Engineer: The target is the ABC transporter domain of Escherichia coli CydC.

Target sequence: LTLRDVQFTYPEQSQQALKGISLQVNAGEHIAILGRTGCGKSTLLQQLTRAWDPQQGEILLNDSPIASLNEAALRQTISVVPQRVHLFSATLRDNLLLASPGSSDEALSEILRRVGLEKLLEDAGLNSWLGEGGRQLSGGELRRLAIARALLHDAPLVLLDEPTEGLDATTESQILELLAEMMREKTVLMVTHRLRGLSRFQQIIVMDNGQIIEQGTHAELLARQGRYYQFKQG

Starting nanobody, numbered sequentially: ELQLVESGGGLVQAGGSLTVSCAASGRTLIIEYMGWSRQAPGKERELVAVISAGGYTIYADTVKGRFTISRDNAKNTLYLQMNSLKPEDTAMYYCAAEVLFAPDAEYWGQGTQVTVSG

The two are predicted to dock like this:
Amino acid sequence: LTLRDVQFTYPEQSQQALKGISLQVNAGEHIAILGRTGCGKSTLLQQLTRAWDPQQGEILLNDSPIASLNEAALRQTISVVPQRVHLFSATLRDNLLLASPGSSDEALSEILRRVGLEKLLEDAGLNSWLGEGGRQLSGGELRRLAIARALLHDAPLVLLDEPTEGLDATTESQILELLAEMMREKTVLMVTHRLRGLSRFQQIIVMDNGQIIEQGTHAELLARQGRYYQFKQG
Amino acid sequence: ELQLVESGGGLVQAGGSLTVSCAASGRTLIIEYMGWSRQAPGKERELVAVISAGGYTIYADTVKGRFTISRDNAKNTLYLQMNSLKPEDTAMYYCAAEVLFAPDAEYWGQGTQVTVSG
């Protein structure tokens, strides 16, 4: 994944949301993007999923322009764990098959075990009713479900959008450990405003106002005592 | 920005059929989910049907076997074929879409009224 001078302004807005983003992500690398709300993190993810194309610059997946990929090809390349996890008023099976329609009941049950949701299988199994009038899922359970959907989709590039936002410290630690297991063999780009767990990442990108202002490992950025260091102190 | 416009609603006799459609406009390649919800007077909005980007469909139990959701990706248009209509199906039908990583992840249309008499 390569971004070259990516620039973007939303329609009917005068200020650029991305002001020239250049970034290289190699296969198997784990990259974190750190920044406050409004810094451009979500806009960058929207460029990578082609919800919006850049107005200037280019984005390359495996040396091919992302703009040359059709929707099916892009979908095969990217798994997502979104910040807002939508739970449909349907069975547990339906909520998993959305991510991988051809999966067997055995595959669905195994993924639930891998993400620590096996107790959802205890009563009605995969026929358990979720959503309104059904089983209520905690924030941690919803995140594990989103991770299960991403694992079922099984693409080589994983995009994580604020995967621990709104979770308590214990649940956050459990989710970060689960993500570390999932990410072992994947190329990963995680956007976050939280510093917990970032020491594991090969690169940390600090964004502010649509720009990259710092880049390096956890140790390198602490040694520079810049914006990343200031986030750590607060 | 993604805009959703429903059409095709109207008055129909019980047992009849009706197709409602939802045109999506805007520059968006990946809409993760599209679906229909409905709201009858004095009731809460309820899910009717969903279709994922990969083509997986979900139906509410109350409409299974009678309603069919489909999506024409080339025209960016969502359809709901409603057969064997009942007076209980009378509601405002809303089109919805979910776009990944958007600040407002969920987009809704203005709705189209379906009225089933008899």

Analyst: All structures and outcomes here come from comparing computed models of the interface, not from measurement.

Engineer: The binder's I30 rests against target T49 and L74, its Y56 hydrogen-bonds to target D94, and its F101 nestles among target L45, T49, V80, L159 and D161. Assume I30S, Y56L and F101M are introduced. Is binding predicted to drop?

Analyst: Yes, sharply, and the mutant has no reliable pose. Losing several large side chains may remove too much packing, but the mutations' effects can't be separated.

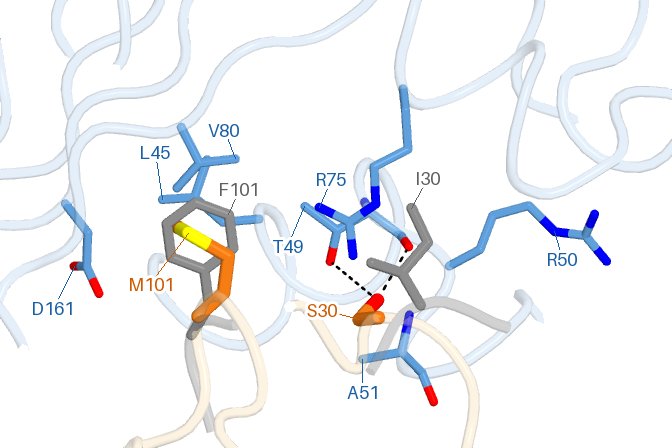
F101M and I30S near target L45, T49 and V80, with old side chains gray, new ones orange and target residues blue. Each close-up shows one of several predicted models, with close polar atoms joined by dashes; the description keeps to bonds found in a majority of the models.

Engineer: Binder R27 forms a salt bridge with target D53, while binder A53 and Y56 touch target R75 and D94 respectively. Any binding penalty from R27A, A53Y and Y56K?

Analyst: Yes, a large predicted penalty. The binder's placement becomes uncertain, so a lost charge pair and crowding at position 53 are only possible explanations.

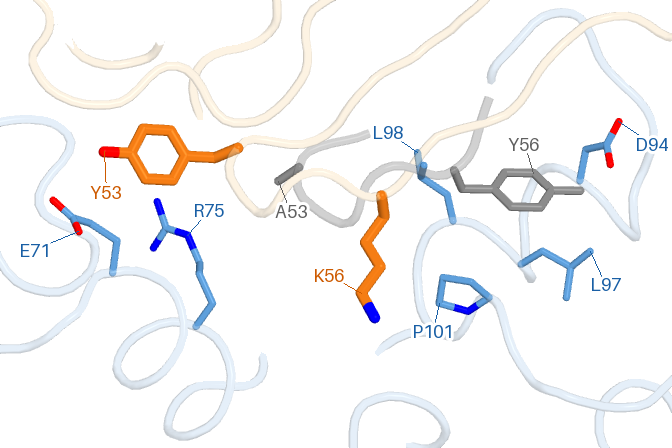
Y56K and A53Y near target R75, D94 and L98.

Engineer: Binder A102 only grazes target Q46. Is A102Q an upgrade when Y56L and F101K also replace the rings touching target D94 and V80?

Analyst: No, a steep predicted downgrade, without a dependable pose. Burying lysine among largely nonpolar residues could be costly, though it isn't tested alone.

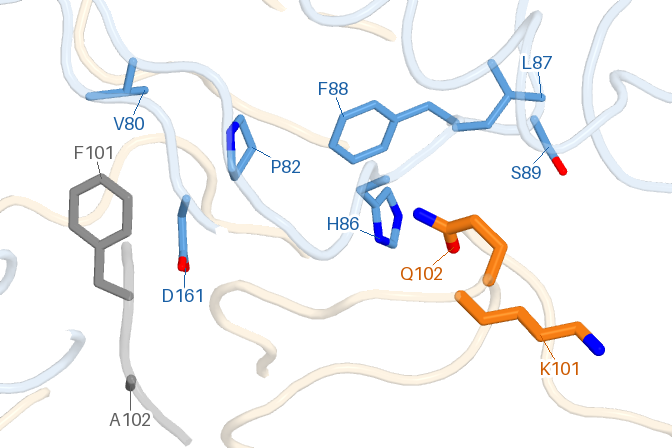
F101K and A102Q, with the mutant laid onto the parent's pose, near target V80, F88 and D161.

Engineer: Binder Y33 lies against target F88 and L98, and binder A53 and Y56 meet target R75 and D94. If Y33F, A53Y and Y56V were the only differences, would binding remain the same?

Analyst: No, it is expected to decrease greatly, again with no convincing placement. Every mutant so far replaces Y56, which casts suspicion on that change without isolating it.

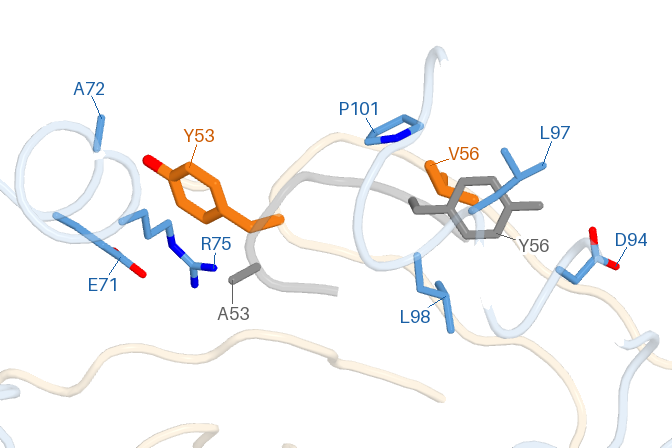
Y56V and A53Y near target R75, D94 and L98.

Engineer: L29, in the binder's CDR1 loop, brushes target R50 and E71. How should L29F rank against the parent sequence?

Analyst: About level in predicted binding, so it isn't kept. The ring reaches target A51, but that contact apparently adds little.

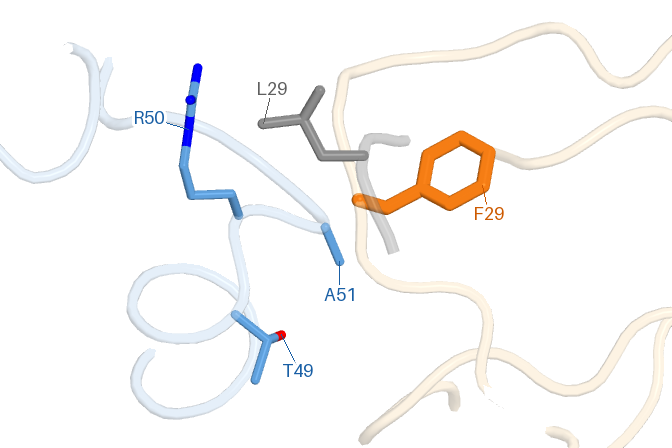
L29F near target T49, R50 and A51.

Engineer: Besides its hydrogen bond, Y56 in CDR2 presses against target D94, L97, L98 and P101. Assume Y56H alone is introduced. Is binding predicted to drop?

Analyst: Yes, it's predicted to drop. Histidine keeps the hydrogen bond and the nonpolar neighbors but stops packing against target D94. The smaller, more polar ring probably fills this site less well.

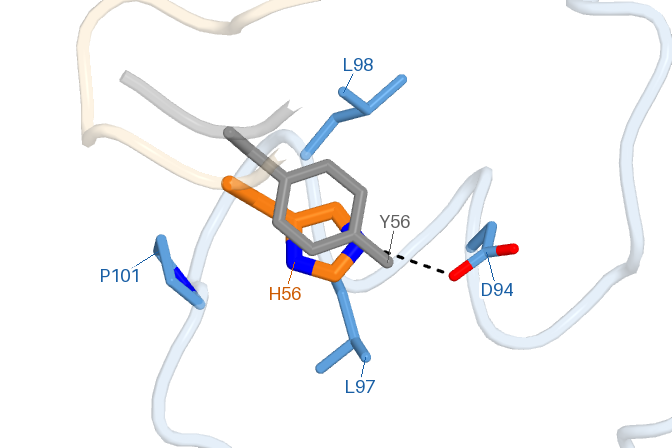
Y56H near target D94, L97, L98 and P101.

Engineer: In CDR3, E98 skims target R84 and H86, L100 touches target V80, and F101 occupies the patch around target L45. Any binding penalty from E98Y, L100P and F101L?

Analyst: None; it's a predicted bonus, and this becomes the parent sequence. Y98 lies against target H86 and F88, and P100 meets target P82. L101 keeps the old ring's contacts except target L159. New aromatic packing and a loop stiffened by proline may both help, but neither can be credited separately.

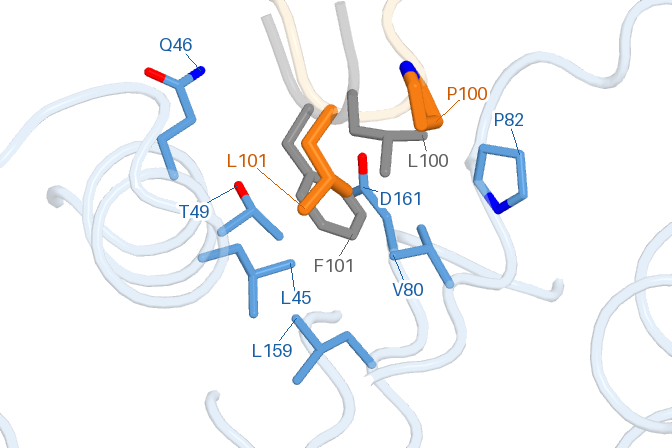
F101L and L100P near target L45, V80, P82 and L159.

Engineer: Binder Y56 still hydrogen-bonds to target D94 and leans against it. Is Y56M an upgrade?

Analyst: No, a major predicted downgrade. Methionine retains target L97, L98 and P101 but loses D94 entirely. Together with the histidine result, this suggests the site needs both a sizable ring and a hydrogen-bond donor.

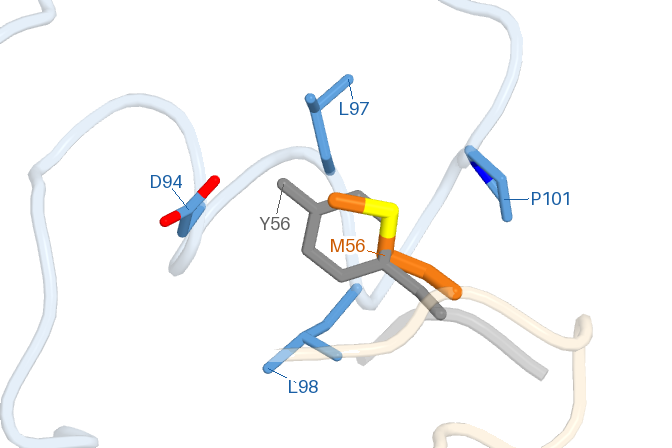
Y56M near target D94, L97, L98 and P101.

Engineer: Binder I30 contacts target T49 and L74, binder A53 meets target R75, and A105 in CDR3 hardly reaches target R84. With only I30G, A53G and A105T changed, would binding remain the same?

Analyst: No, it is predicted to increase, and all three are carried forward. Both glycine backbones hydrogen-bond to target R75, perhaps because losing the side chains lets the loops approach. T105 touches and hydrogen-bonds to target R84, and its backbone bonds to target H86. Together these seem to outweigh CDR1's lost packing against target A51 and W52.

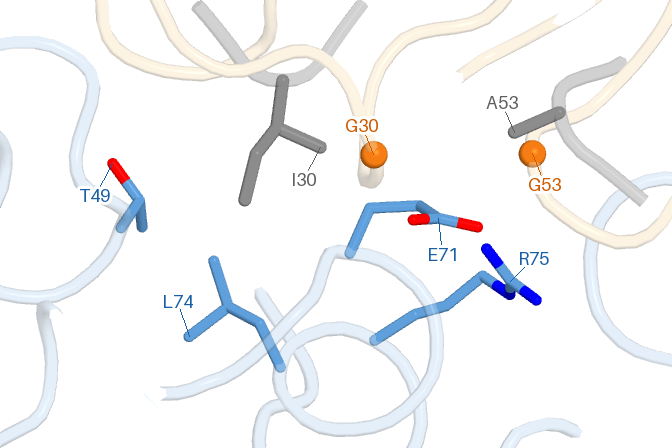
I30G and A53G near target T49, L74 and R75.

Engineer: V50 in CDR2 sits against target F88. How should V50Y rank against the new parent sequence?

Analyst: Below it in predicted binding. Tyrosine still touches target F88, and binder R71 gains a salt bridge to target E71, but binder T105 and E106 lose contacts with target H86. The added bulk may displace CDR3.

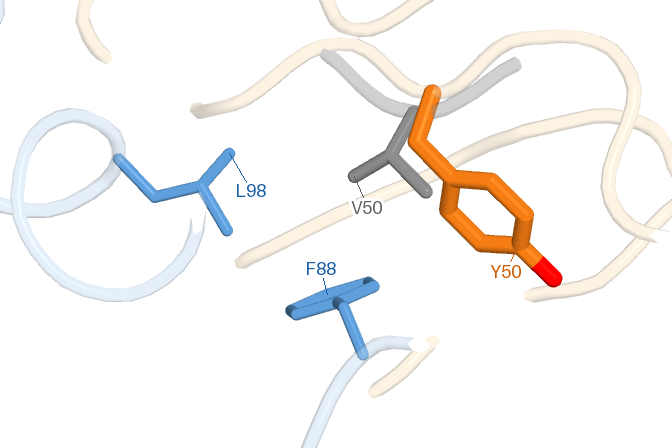
V50Y near target F88 and L98.

Engineer: Binder V50 touches target F88, binder G53 bonds to target R75, and binder T105 holds target R84 and H86. Assume V50L, G53Q and T105Q are introduced. Is binding predicted to drop?

Analyst: Yes, it's predicted to fall. L50 adds target L98, Q53 hydrogen-bonds to target E71, and Q105 keeps target R84. However, the backbone bonds to target R75 and H86 disappear, and the new side-chain contacts apparently don't compensate.

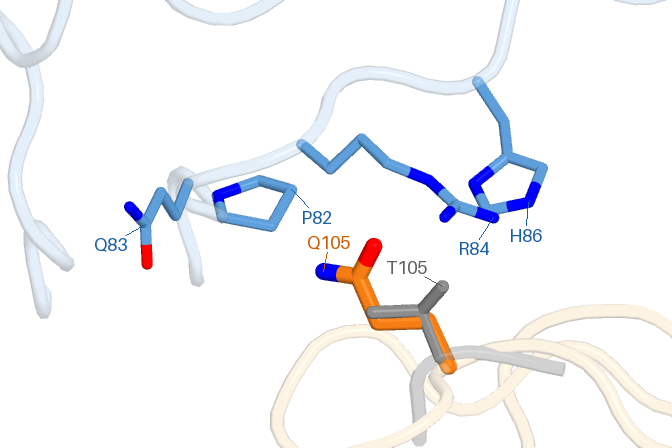
T105Q near target R84 and H86.

Engineer: P103 in CDR3 makes only glancing contact with target Q46. Any binding penalty from P103E?

Analyst: None predicted, and no bonus either, so proline stays. Glutamate finds no lasting partner, suggesting this position contributes little.

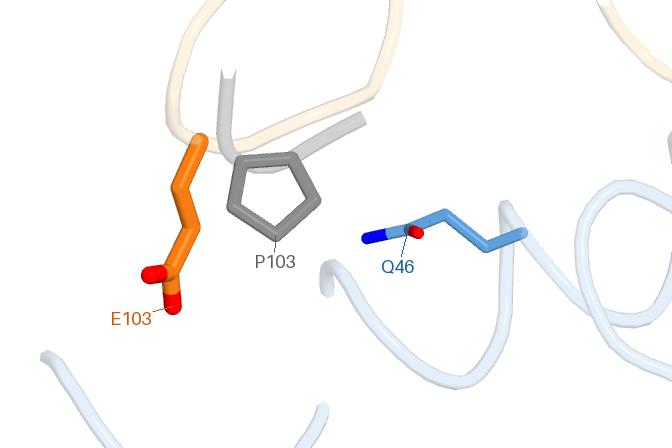
P103E near target Q46.

Engineer: Its neighbor A102 also just grazes target Q46. Is A102G an upgrade?

Analyst: Yes, a predicted upgrade, and it joins the parent sequence. Glycine touches target Q46 just as lightly, so contacts don't explain the gain. Extra backbone freedom might ease the loop's turn.

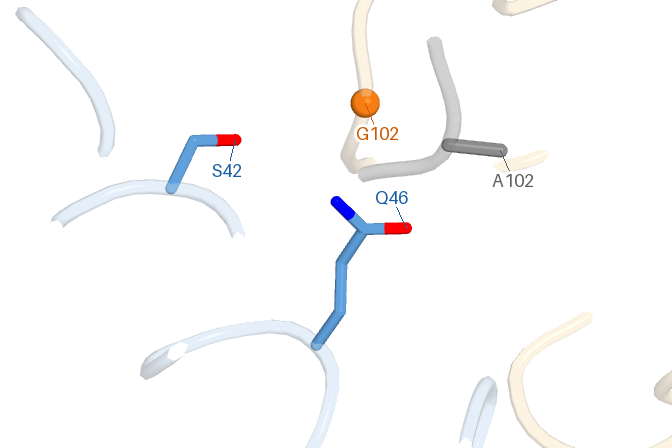
A102G near target S42 and Q46.

Engineer: Binder R27 now rests on target A51 and W52, binder G53 bonds to target R75, and binder G102 skims target Q46. With R27I, G53Q and G102N as the only differences, would binding remain the same?

Analyst: No, modelled binding decreases. I27 loses target W52, and N102 stays peripheral. Q53 again trades the backbone bond to target R75 for a bond to target E71, while binder T105 loses its bond to target H86. The repetition suggests those backbone bonds matter, though G53Q is never isolated.

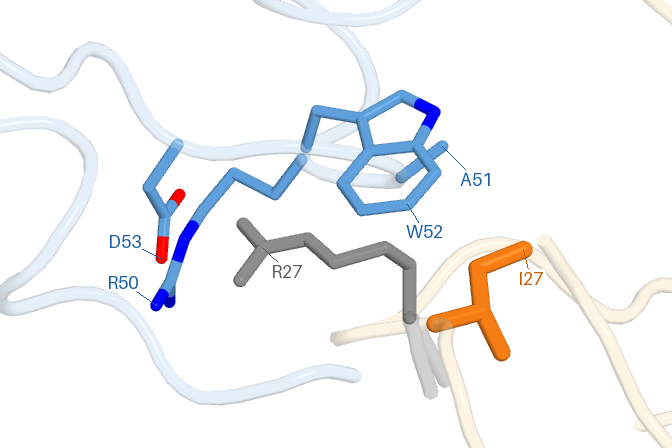
R27I near target A51, W52 and D53.

Engineer: Binder S52 touches target L98 and hydrogen-bonds to its backbone. Binder P100 meets target V80, and binder L101 fits among target L45, Q46, T49, V80 and D161. How should the S52N, P100G and L101I mutant rank?

Analyst: Far below the parent sequence in predicted binding. N52 keeps the bond but not the packing, G100 makes only faint contact, and I101 loses target T49 and D161. Binder G53 also releases target R75. A looser loop and isoleucine's different branching could both spoil the fit.

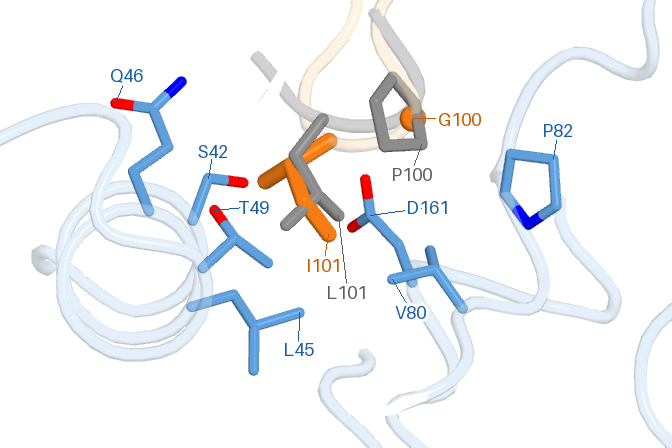
L101I and P100G near target L45, T49, V80 and D161.

Engineer: Binder V50 meets target F88, binder Y56 bonds to target D94, and binder T105 engages target R84 and H86. Assume V50Y, Y56F and T105A are introduced. Is binding predicted to drop?

Analyst: Yes, severely. Y50 reaches target L98 as well as F88, but F56, lacking the hydroxyl, loses target D94, and A105 loses the backbone bond to target H86. V50Y is unfavorable alone, so the missing hydroxyl may be only part of the cause.

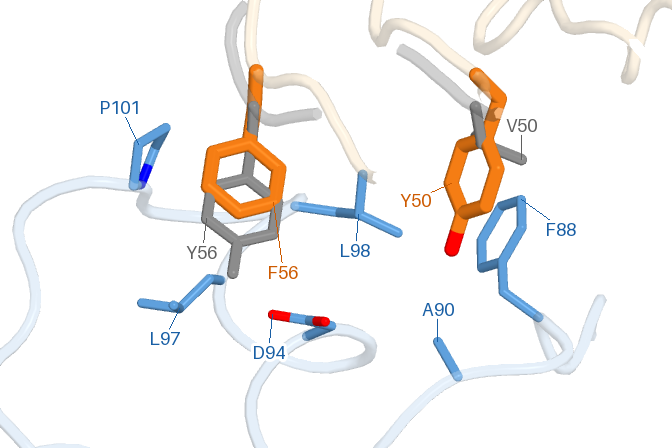
Y56F and V50Y near target F88, D94 and L98.

Engineer: Which design is best overall?

Analyst: The one carrying I30G, A53G, E98Y, L100P, F101L, A102G and A105T. It is predicted to bind far better than the start, with a confidently modelled interface.

Final sequence: ELQLVESGGGLVQAGGSLTVSCAASGRTLGIEYMGWSRQAPGKERELVAVISGGGYTIYADTVKGRFTISRDNAKNTLYLQMNSLKPEDTAMYYCAAYVPLGPDTEYWGQGTQVTVSG

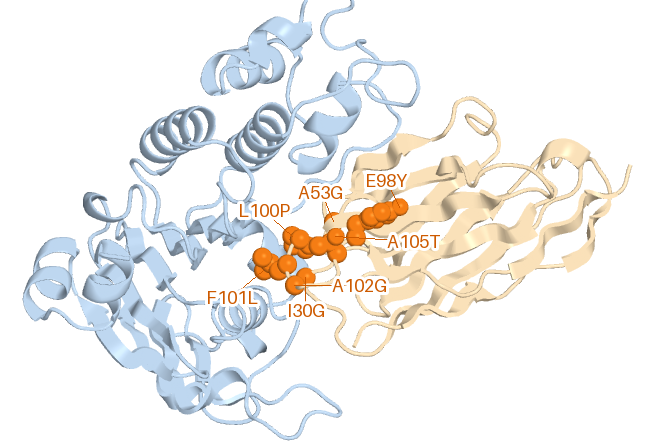
The final complex, with the target pale blue, the binder pale orange and side chains that differ from the start as orange spheres.

Engineer: What does this target want from a binder?

Analyst: The predictions favor tyrosine at binder position 56, donating a hydrogen bond to target D94 while covering target L97, L98 and P101. Binder Y33, V50, S52, I58 and Y98 extend that packing across target L98 and F88. Binder P100 and L101 supply compact nonpolar side chains for the patch around target V80.

They also favor glycines at binder positions 30 and 53, offering backbone to target R75, and threonine at 105 beside target R84 and H86. These gains come as a group, as do those at binder positions 98, 100 and 101, whereas glycine at 102 helps on its own.

They argue against replacing Y56 or putting a bulky ring at binder position 50. Less certainly, they disfavor enlarging G53, putting a charge at binder position 101, or giving up backbone hydrogen bonds for extra side-chain contacts.